# Designing a minibinder against a bacterial thioredoxin family protein

How does a small protein grip a surface that mixes an exposed tryptophan with charged side chains, glutamines and stretches of open backbone? Covering nonpolar atoms is generally favorable, but polar groups that lose their water need new partners. That is the problem posed by this site on a bacterial thioredoxin family protein.

Target sequence: MALLESAPHAEDFLAPDFRLRDVIWDRDVSRDEVAGPHGMLVMFMCNHCPYVQRILDGIVAVGRDYQQSGVGIVAINPNDPAVVPEDSPERMRQLAHEKRFTFPYLFDPSQDTARAYGAVCTPEFMLFDRDLRLVWHGQFDDARPGNDRPVTGRDLRAALDALCLNRPIPEPPARSVGCSIKWRPA

Starting binder: VTVAQFRREFQAAREYIRRNPNDFPQLGELRYELNFTSSAGRPWRFYFMRDPDDPDKFYLTPVFSKENR

Computed backbone of the complex, before any changes:
């Protein structure tokens, strides 16, 4: 397991287009079907990563709390299930059902979407405004597998609230840290 | 669509589901699709899942488009 920090983006990064299978409803979902009147939150996450598992209940709580915010929310699993069987579409669907996700959980089999977004690890959180410009890319909170800190979503929630209130979006206190994406060989 | 309009239509969709608990064909285990036309005439699609432990709880996922964004 390799531990990575999320990577910075160039100025004026626009949310790349996508059309990926939602494992919950077994339908293709496009970027434009996710992006709401306030913008879009894209979360790169997986089933098996301890860093995702540690905060998963918090992620689900954010999804529920912001259902009516006008920010569309999507989770994308970028891992190759041949490398990590726990990240198969079937296991993704099971997890989403057990945790009652209110957002689509998309499978990225070509990994083209993860590459286009510049994702390197799970979890990662990228917040885009209504014009689909990247406005925040940071950690969920400071909870980690190795500490006892509460899972609150403090840092992501501060960004979401600022976006929804049209206030300056605060600088994230830290980049997201997580398990390296399990890339398919070239 | 403004955020205020979206919130009203989201709540109308929730109320429609609550008042019509048996009107939805099941797409999978506890999974349903709602095609909803608001009182303002705007069509929406929602996907929703019923809670396996509480028949009065359900979880909605809105589908946006350029027309309703």
């Amino acid at each position: 397991m390799a531990l990575l920090e999320s990577a910075p983006h160039a100025e004026d990064f626009l949310a790349p287009d996508f059309r990926l299978r939602d494992v919950i409803w077994d339908r293709d979902v496009s970027r434009d079907e996710v992006a709401g009147p306030h913008g879009m939150l894209v979360m790169f996450m997986c089933n098996h990563c301890p860093y995702v598992q540690r905060i998963l209940d918090g992620i689900v709580a954010v999804g529920r709390d912001y259902q009516q915010s006008g920010v569309g929310i999507v989770a994308i699993n970028p891992n190759d299930p041949a490398v990590v069987p726990e990240d198969s579409p079937e296991r993704m669907r099971q997890l989403a059902h057990e945790k009652r996700f209110t957002f689509p959980y998309l499978f990225d089999p070509s990994q083209d979407t993860a590459r286009a977004y510049g994702a390197v690890c799970t979890p990662e959180f990228m917040l885009f405004d209504r014009d689909l410009r990247l406005v925040w890319h940071g950690q969920f909170d400071d909870a980690r597998p190795g500490n006892d800190r509460p899972v609150t979503g403090r840092d992501l929630r501060a960004a979401l609230d600022a976006l929804c209130l049209n206030r300056p979006i605060p600088e994230p206190p830290a980049r997201s840290v997580g398990c390296s994406i399990k890339w398919r060989p070239a | 669509v403004t955020v205020a309009q979206f919130r009203r239509e989201f709540q109308a969709a929730r109320e429609y589901i609550r008042r019509n608990p048996n009107d939805f064909p099941q797409l999978g285990e506890l999974r349903y699709e709602l095609n909803f036309t608001s009182s303002a005439g705007r069509p929406w699609r929602f996907y929703f899942m019923r809670d396996p432990d509480d028949p009065d709880k359900f979880y909605l996922t809105p589908v946006f488009s350029k027309e309703n964004r």

The binder has 69 residues and meets the target with a helix, three strands and several loops. All structures and binding outcomes here are computational estimates, and none has been measured. Each variant adds one mutation to the incumbent, the best design so far, and is compared with it.

## The helix, the tail and the third strand

Does R7T, in the binder's helix, damage binding? It is not predicted to: binding is stable, and the starting design remains the incumbent. Arginine lies against target Q68 and hydrogen-bonds to its backbone. Threonine gives up the packing but keeps the bond, which suggests that the long, charged side chain is dispensable.

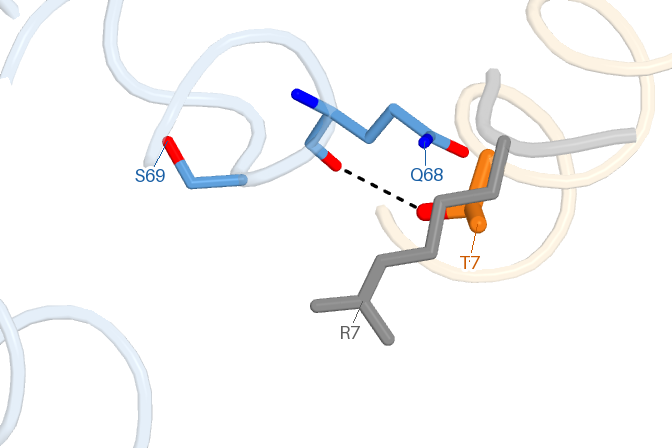
R7T beside target Q68 and S69, with the old side chain in gray, the new one in orange and target residues in blue. Dashes in these pictures mark polar contacts in a single prediction; the text follows the consensus of the predictions, so the two can differ.

Is F64Y, in the binder's tail loop, worth making? Not for binding: little change is expected, and the incumbent stays. Both rings rest on target A35, G36 and P37, and both residues form a backbone-to-backbone hydrogen bond with target E33. Tyrosine also reaches against target E33 and V34, but its hydroxyl finds no hydrogen-bond partner on the target.

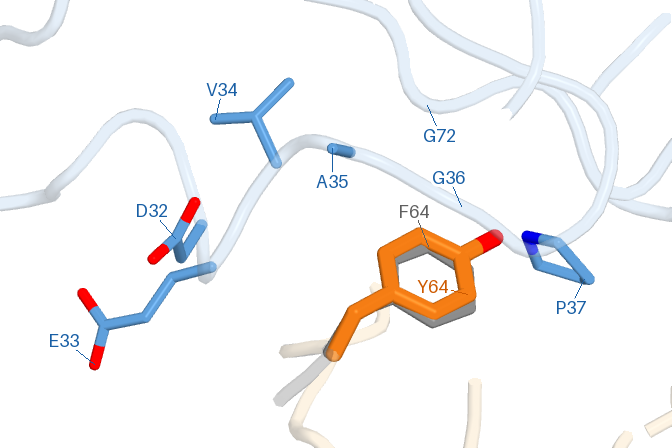
F64Y beside the target stretch from D32 to P37, and G72.

Does P62I, in the third strand, affect how the binder binds? It seems to: predicted binding weakens sharply, so the mutation is dropped. Proline only grazes target E33, and isoleucine only grazes target T102 and P104. Next door, however, binder T61 loses its hydrogen bond to the target's T102 backbone, and binder Y59 loses contact with that residue. Proline restricts backbone rotation and may hold these neighbors in position.

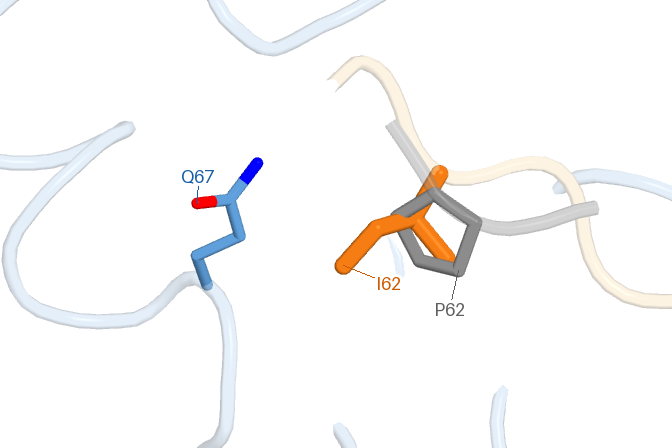
P62I with target Q67.

Does P62K, at the same position, harm binding? In the prediction it does, severely, and the incumbent stands. The variant cannot be placed reliably on the target, so its contacts cannot be interpreted. With both a branched nonpolar residue and a flexible charged one faring badly, the likeliest reading is that proline matters for the binder's shape.

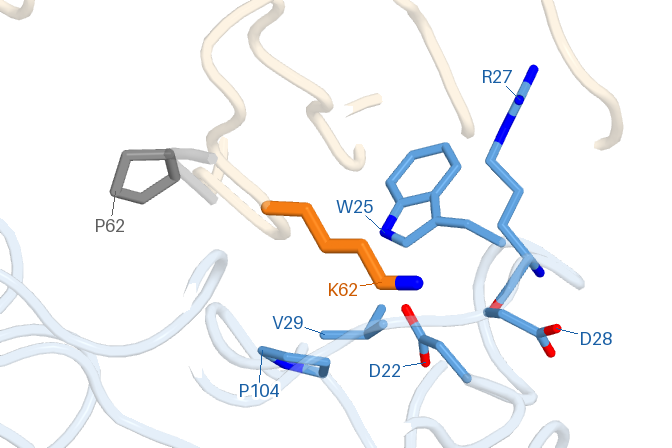
P62K, laid onto the earlier design's pose, with target residues including W25, R27 and P104.

## The first and third strands

Is R31Q, in the first strand, worth making? Probably, yes: a gain in binding is predicted, and this variant becomes the incumbent. Arginine lies against target I24, W25 and H97, but brings its positive charge close to target R93. Glutamine keeps the hydrogen bond to the I24 backbone, stays against W25 and H97, and adds hydrogen bonds to R93 and H97. Trading repulsion for hydrogen bonding plausibly explains the gain, which comes even though binder D51 and D53 lose their salt bridges to target R100.

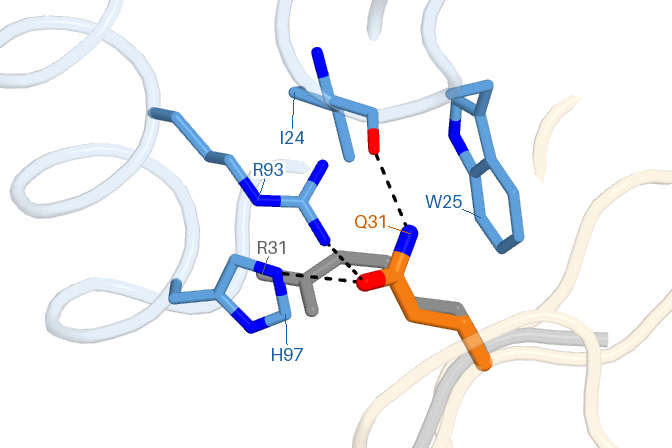
R31Q among target I24, W25, R93 and H97.

Does Q31N alter binding? It appears to: predicted binding weakens, and glutamine is kept. Asparagine offers the same amide on a chain one carbon shorter. It still hydrogen-bonds to target H97 and the I24 backbone, but loses the bond to R93 and the packing against H97. Contacts come and go elsewhere too, yet the simplest inference is that the neutral side chain needs glutamine's reach.

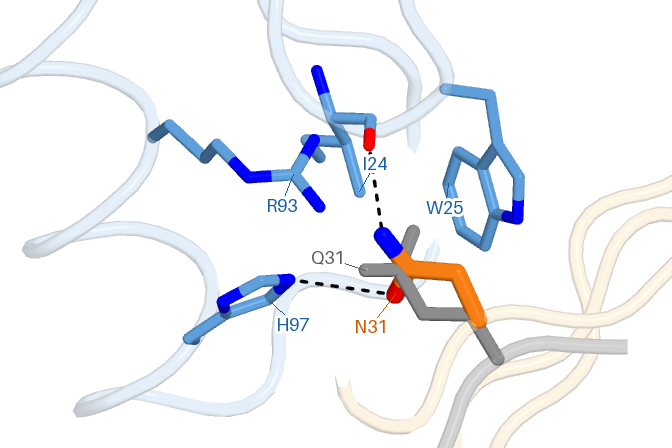
Q31N among target I24, W25, R93 and H97.

Does L60I, in the third strand, damage binding? No, binding is predicted to improve, and the incumbent now carries R31Q/L60I. Either residue hydrogen-bonds to target Q67 through its own backbone, so the differences lie elsewhere. Binder T61 gains a hydrogen bond to the target's F103 backbone, binder E29 meets target H97, and binder R69 forms a salt bridge with target D32, while binder Q11 and Y59 lose some packing. Isoleucine branches close to the backbone and favors strands, so it may steady this part of the binder.

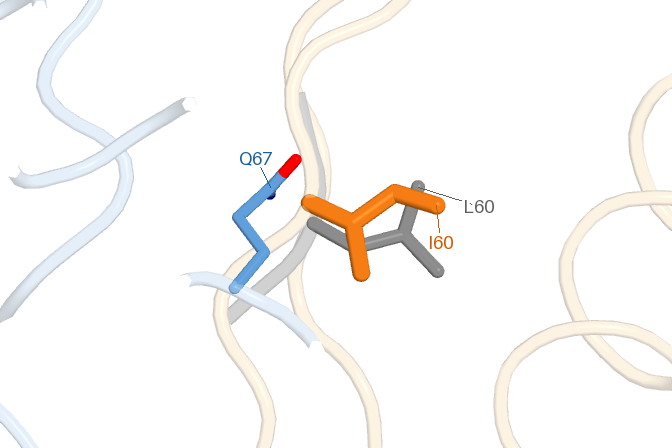
L60I beside target Q67.

## The tail, the helix and the second strand

Is K66R, in the tail loop, worthwhile? Not for binding, which is expected to stay about the same, so lysine remains. Lysine makes only glancing contact with target D32, whereas arginine forms a salt bridge with it. Exposed ion pairs compete with water, and binder R69 already pairs with this aspartate, which may be why the new bridge adds so little.

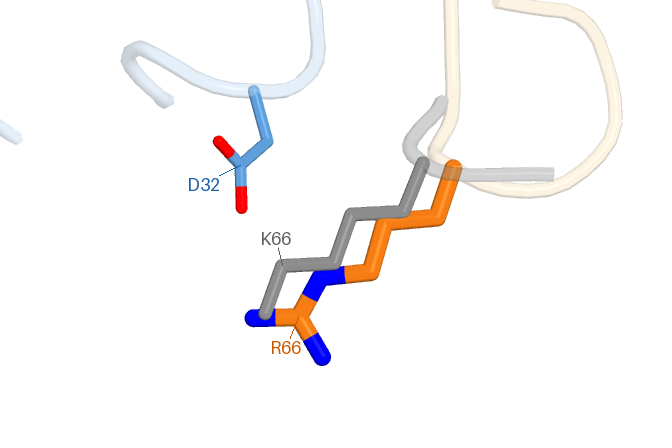
K66R beside target D32.

Does F10Y, in the helix, affect binding? It seems to: predicted binding falls, and the incumbent is unchanged. Phenylalanine lies across target Q67 and Q68. Tyrosine keeps that arrangement and adds a hydrogen bond to Q67, while farther away binder M49 loses contact with target W25 and R100. The new bond may not repay the cost of taking a hydroxyl out of water, though the local contacts do not settle the matter.

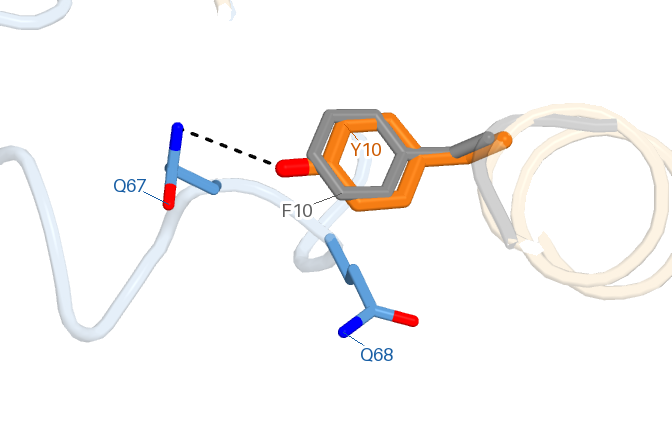
F10Y against target Q67 and Q68.

Does F48R, in the second strand, hurt binding? It is predicted to, badly, and is not carried forward. Neither side chain does more than brush target W25. Yet binder M49 loses its contact with W25 and binder E29 lets go of target H97, while other contacts form around binder F6 and Y59. Side chains alternate faces along a strand, so F48, between the target-facing Y47 and M49, may support the binder's own core, where a charge would be disruptive.

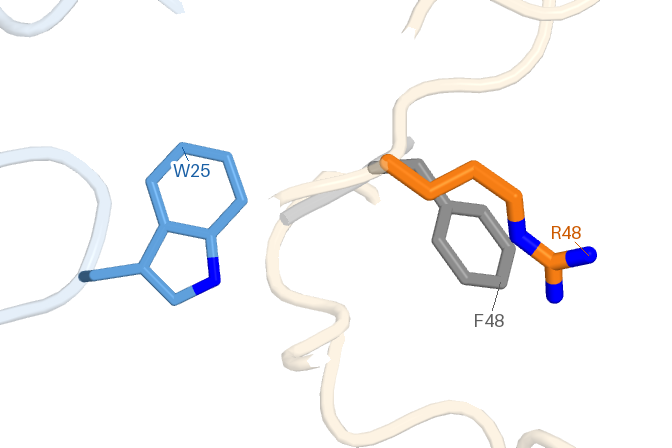
F48R near target W25.

Is Q11K, in the helix, worth making? Not for binding: no real change is expected, and glutamine stays. Its hydrogen bond to target Q68 gives way to simple contact between the lysine and Q68. As with R7T, a polar helix position appears able to engage this glutamine in more than one way.

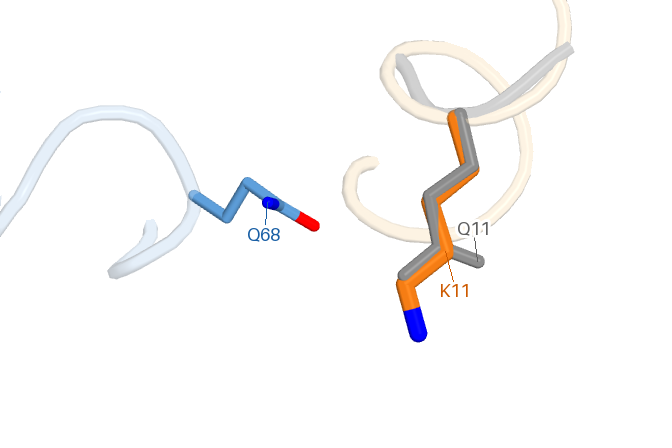
Q11K beside target Q68.

Does M49F, in the second strand, change how well the binder binds? Apparently so: predicted binding weakens, and methionine is retained. Both side chains sit among target W25, H97 and R100. With the ring in place, binder E29 loses its packing and backbone hydrogen bond with H97, and binder P52 loses contact with R100. Flexible methionine may adapt to this space better than a rigid ring can.

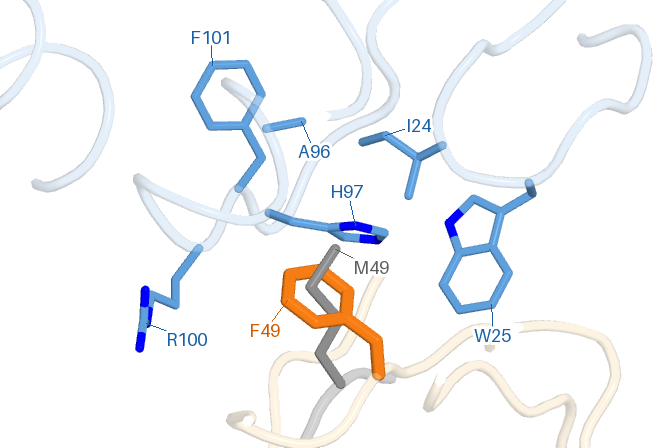
M49F with nearby target residues, including W25, H97 and R100.

Does F10L, in the helix, damage binding? The prediction says it does, so the incumbent holds. Leucine touches target Q68 but no longer Q67, and binder Q11 loses its hydrogen bond to Q68. New contacts from binder Y59 and R69 evidently do not compensate. Taken with F10Y, this suggests that the position suits a broad, flat, wholly nonpolar ring spanning both glutamines.

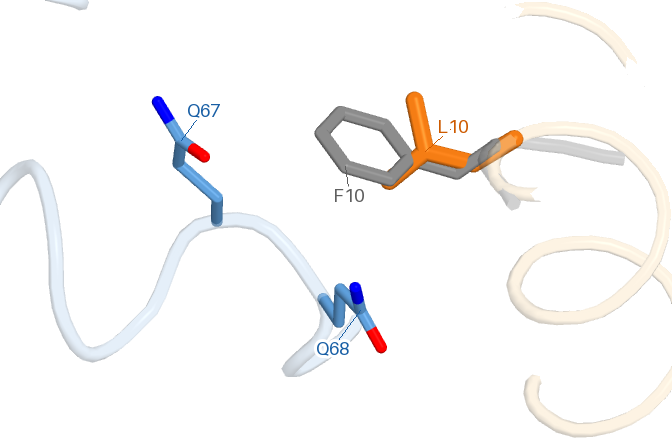
F10L against target Q67 and Q68.

## The face of the sheet

Is T61I, in the third strand, worth making? Probably not: predicted binding falls steeply, and threonine stays. Threonine nestles against target T102, F103 and P104 and hydrogen-bonds to the backbone of T102 and F103. Isoleucine keeps the packing and even reaches target W25, but has no hydroxyl to make those bonds. Binder Q31 also loses its bond to the target's I24 backbone. Extra nonpolar contact seems a poor exchange for leaving backbone groups without a partner.

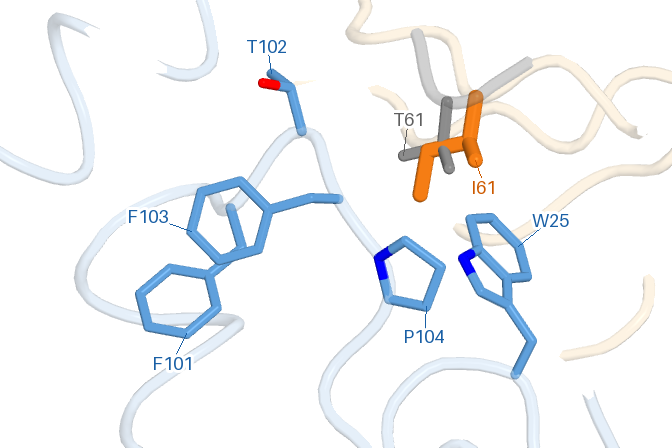
T61I beside target W25 and the stretch from F101 to P104.

Does M49W, in the second strand, affect binding? It seems to: binding is predicted to weaken, leaving the incumbent in place. Tryptophan keeps methionine's contacts with target W25, H97 and R100 and adds a hydrogen bond to the target's F101 backbone. Although some other contacts form, binder L27 loses touch with W25 and binder E29 with H97. As with phenylalanine, a bulky ring may fit here only by displacing its neighbors.

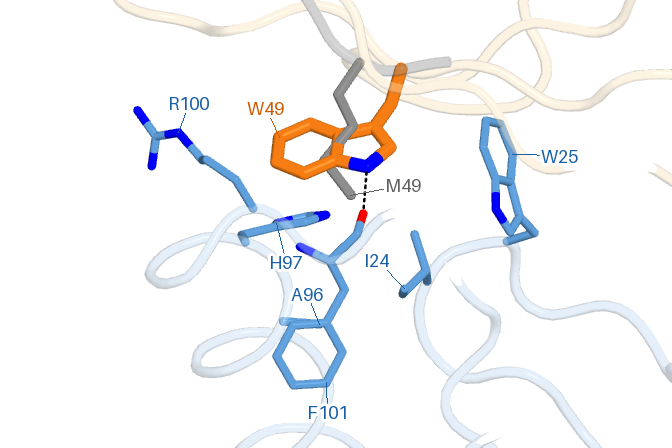
M49W with nearby target residues, including W25, H97, R100 and F101.

Does Y47F, also in the second strand, harm binding? It is not expected to: binding holds steady, and the incumbent is kept. Both rings lie against target W25 and R27, but removing the hydroxyl removes the hydrogen bond to R27. That bond apparently contributes little, in contrast to those made by binder T61.

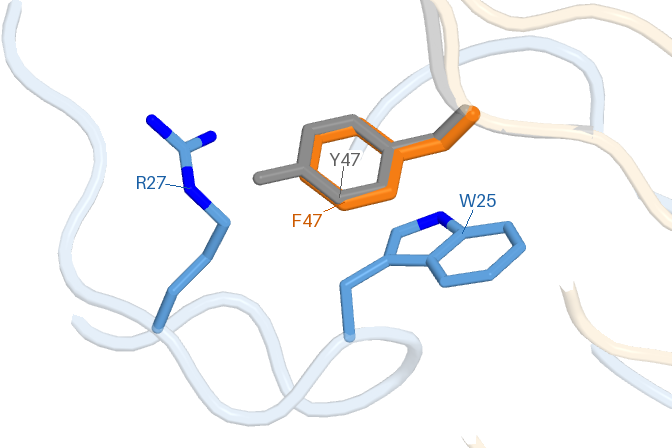
Y47F against target W25 and R27.

Is I60Y, in the third strand, worthwhile? Probably not: a large drop in binding is predicted, and isoleucine remains. The backbone hydrogen bond to target Q67 survives, but binder E29 and Q31 both lose packing against target H97. Since leucine, isoleucine and tyrosine all make the same direct contact, this side chain probably acts through the binder's own structure, where tyrosine may be too large.

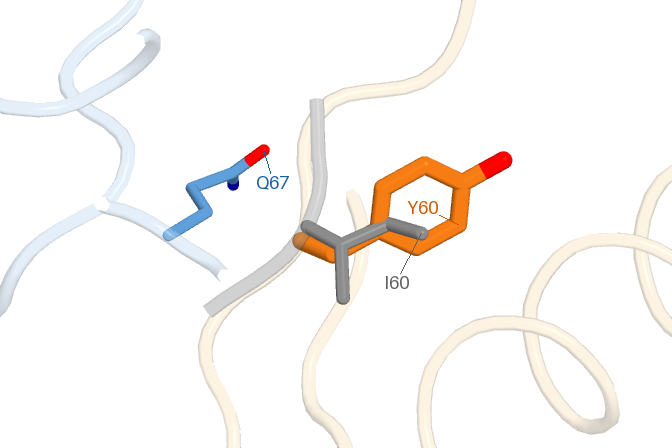
I60Y beside target Q67.

Does Y47R, in the second strand, affect binding? It appears to: predicted binding improves, and this variant becomes the incumbent. Arginine stays against target W25, but gives up tyrosine's packing and hydrogen bond with target R27 and puts a like charge near it. Elsewhere, binder V1 meets target P37, and the backbones of binder V1 and V3 hydrogen-bond to target H38, while binder V3, R7 and E29 each lose an interaction. A favorable cation–aromatic contact with W25 or a small shift of the whole binder could be responsible, but the contacts do not clearly explain the gain.

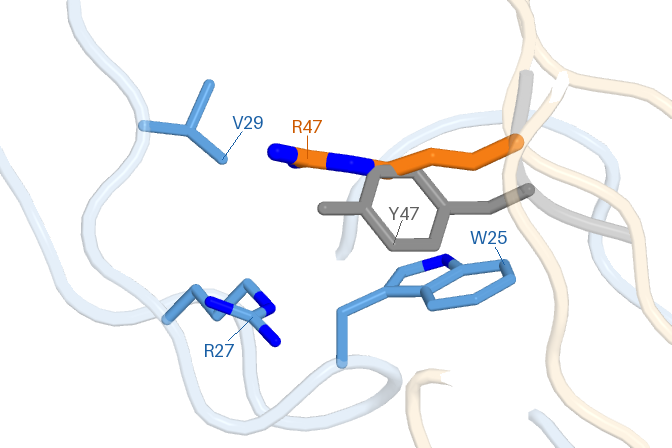
Y47R with target W25, R27 and V29.

## What this target wants from a binder

The best design overall carries R31Q/Y47R/L60I. It is predicted to bind far better than the starting design, and its interface is modelled with confidence.

Final binder: VTVAQFRREFQAAREYIRRNPNDFPQLGELQYELNFTSSAGRPWRFRFMRDPDDPDKFYITPVFSKENR

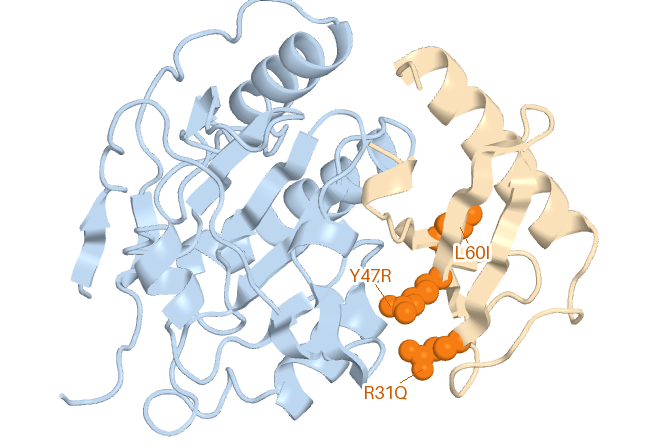
The final complex, with the target in pale blue, the binder in pale orange and the side chains that differ from the start as orange spheres.

Around target W25 and H97, the predictions favor glutamine at binder position 31, flexible methionine rather than an aromatic ring at 49, and arginine at 47. Along target T102 to P104, they favor threonine at binder position 61, whose hydroxyl can bond to exposed backbone. Over target Q67 and Q68, they favor phenylalanine at binder position 10. The tail contributes an aromatic ring at 64, against target A35 to P37, with phenylalanine and tyrosine doing about equally well.

The predictions also favor binder F48, I60 and P62, side chains that scarcely meet the target and probably shape the binder itself. Binder positions 7, 11 and 66 tolerate the polar replacements tried.

The changes to avoid, on these predictions, are a charge at binder position 48, a large ring at 49 or 60, and the loss of either the hydroxyl at 61 or the proline at 62. Charge needs judging site by site: removing an arginine near target R93 is favored, yet so is adding one near target R27. A new hydrogen bond or salt bridge is no guarantee of better predicted binding.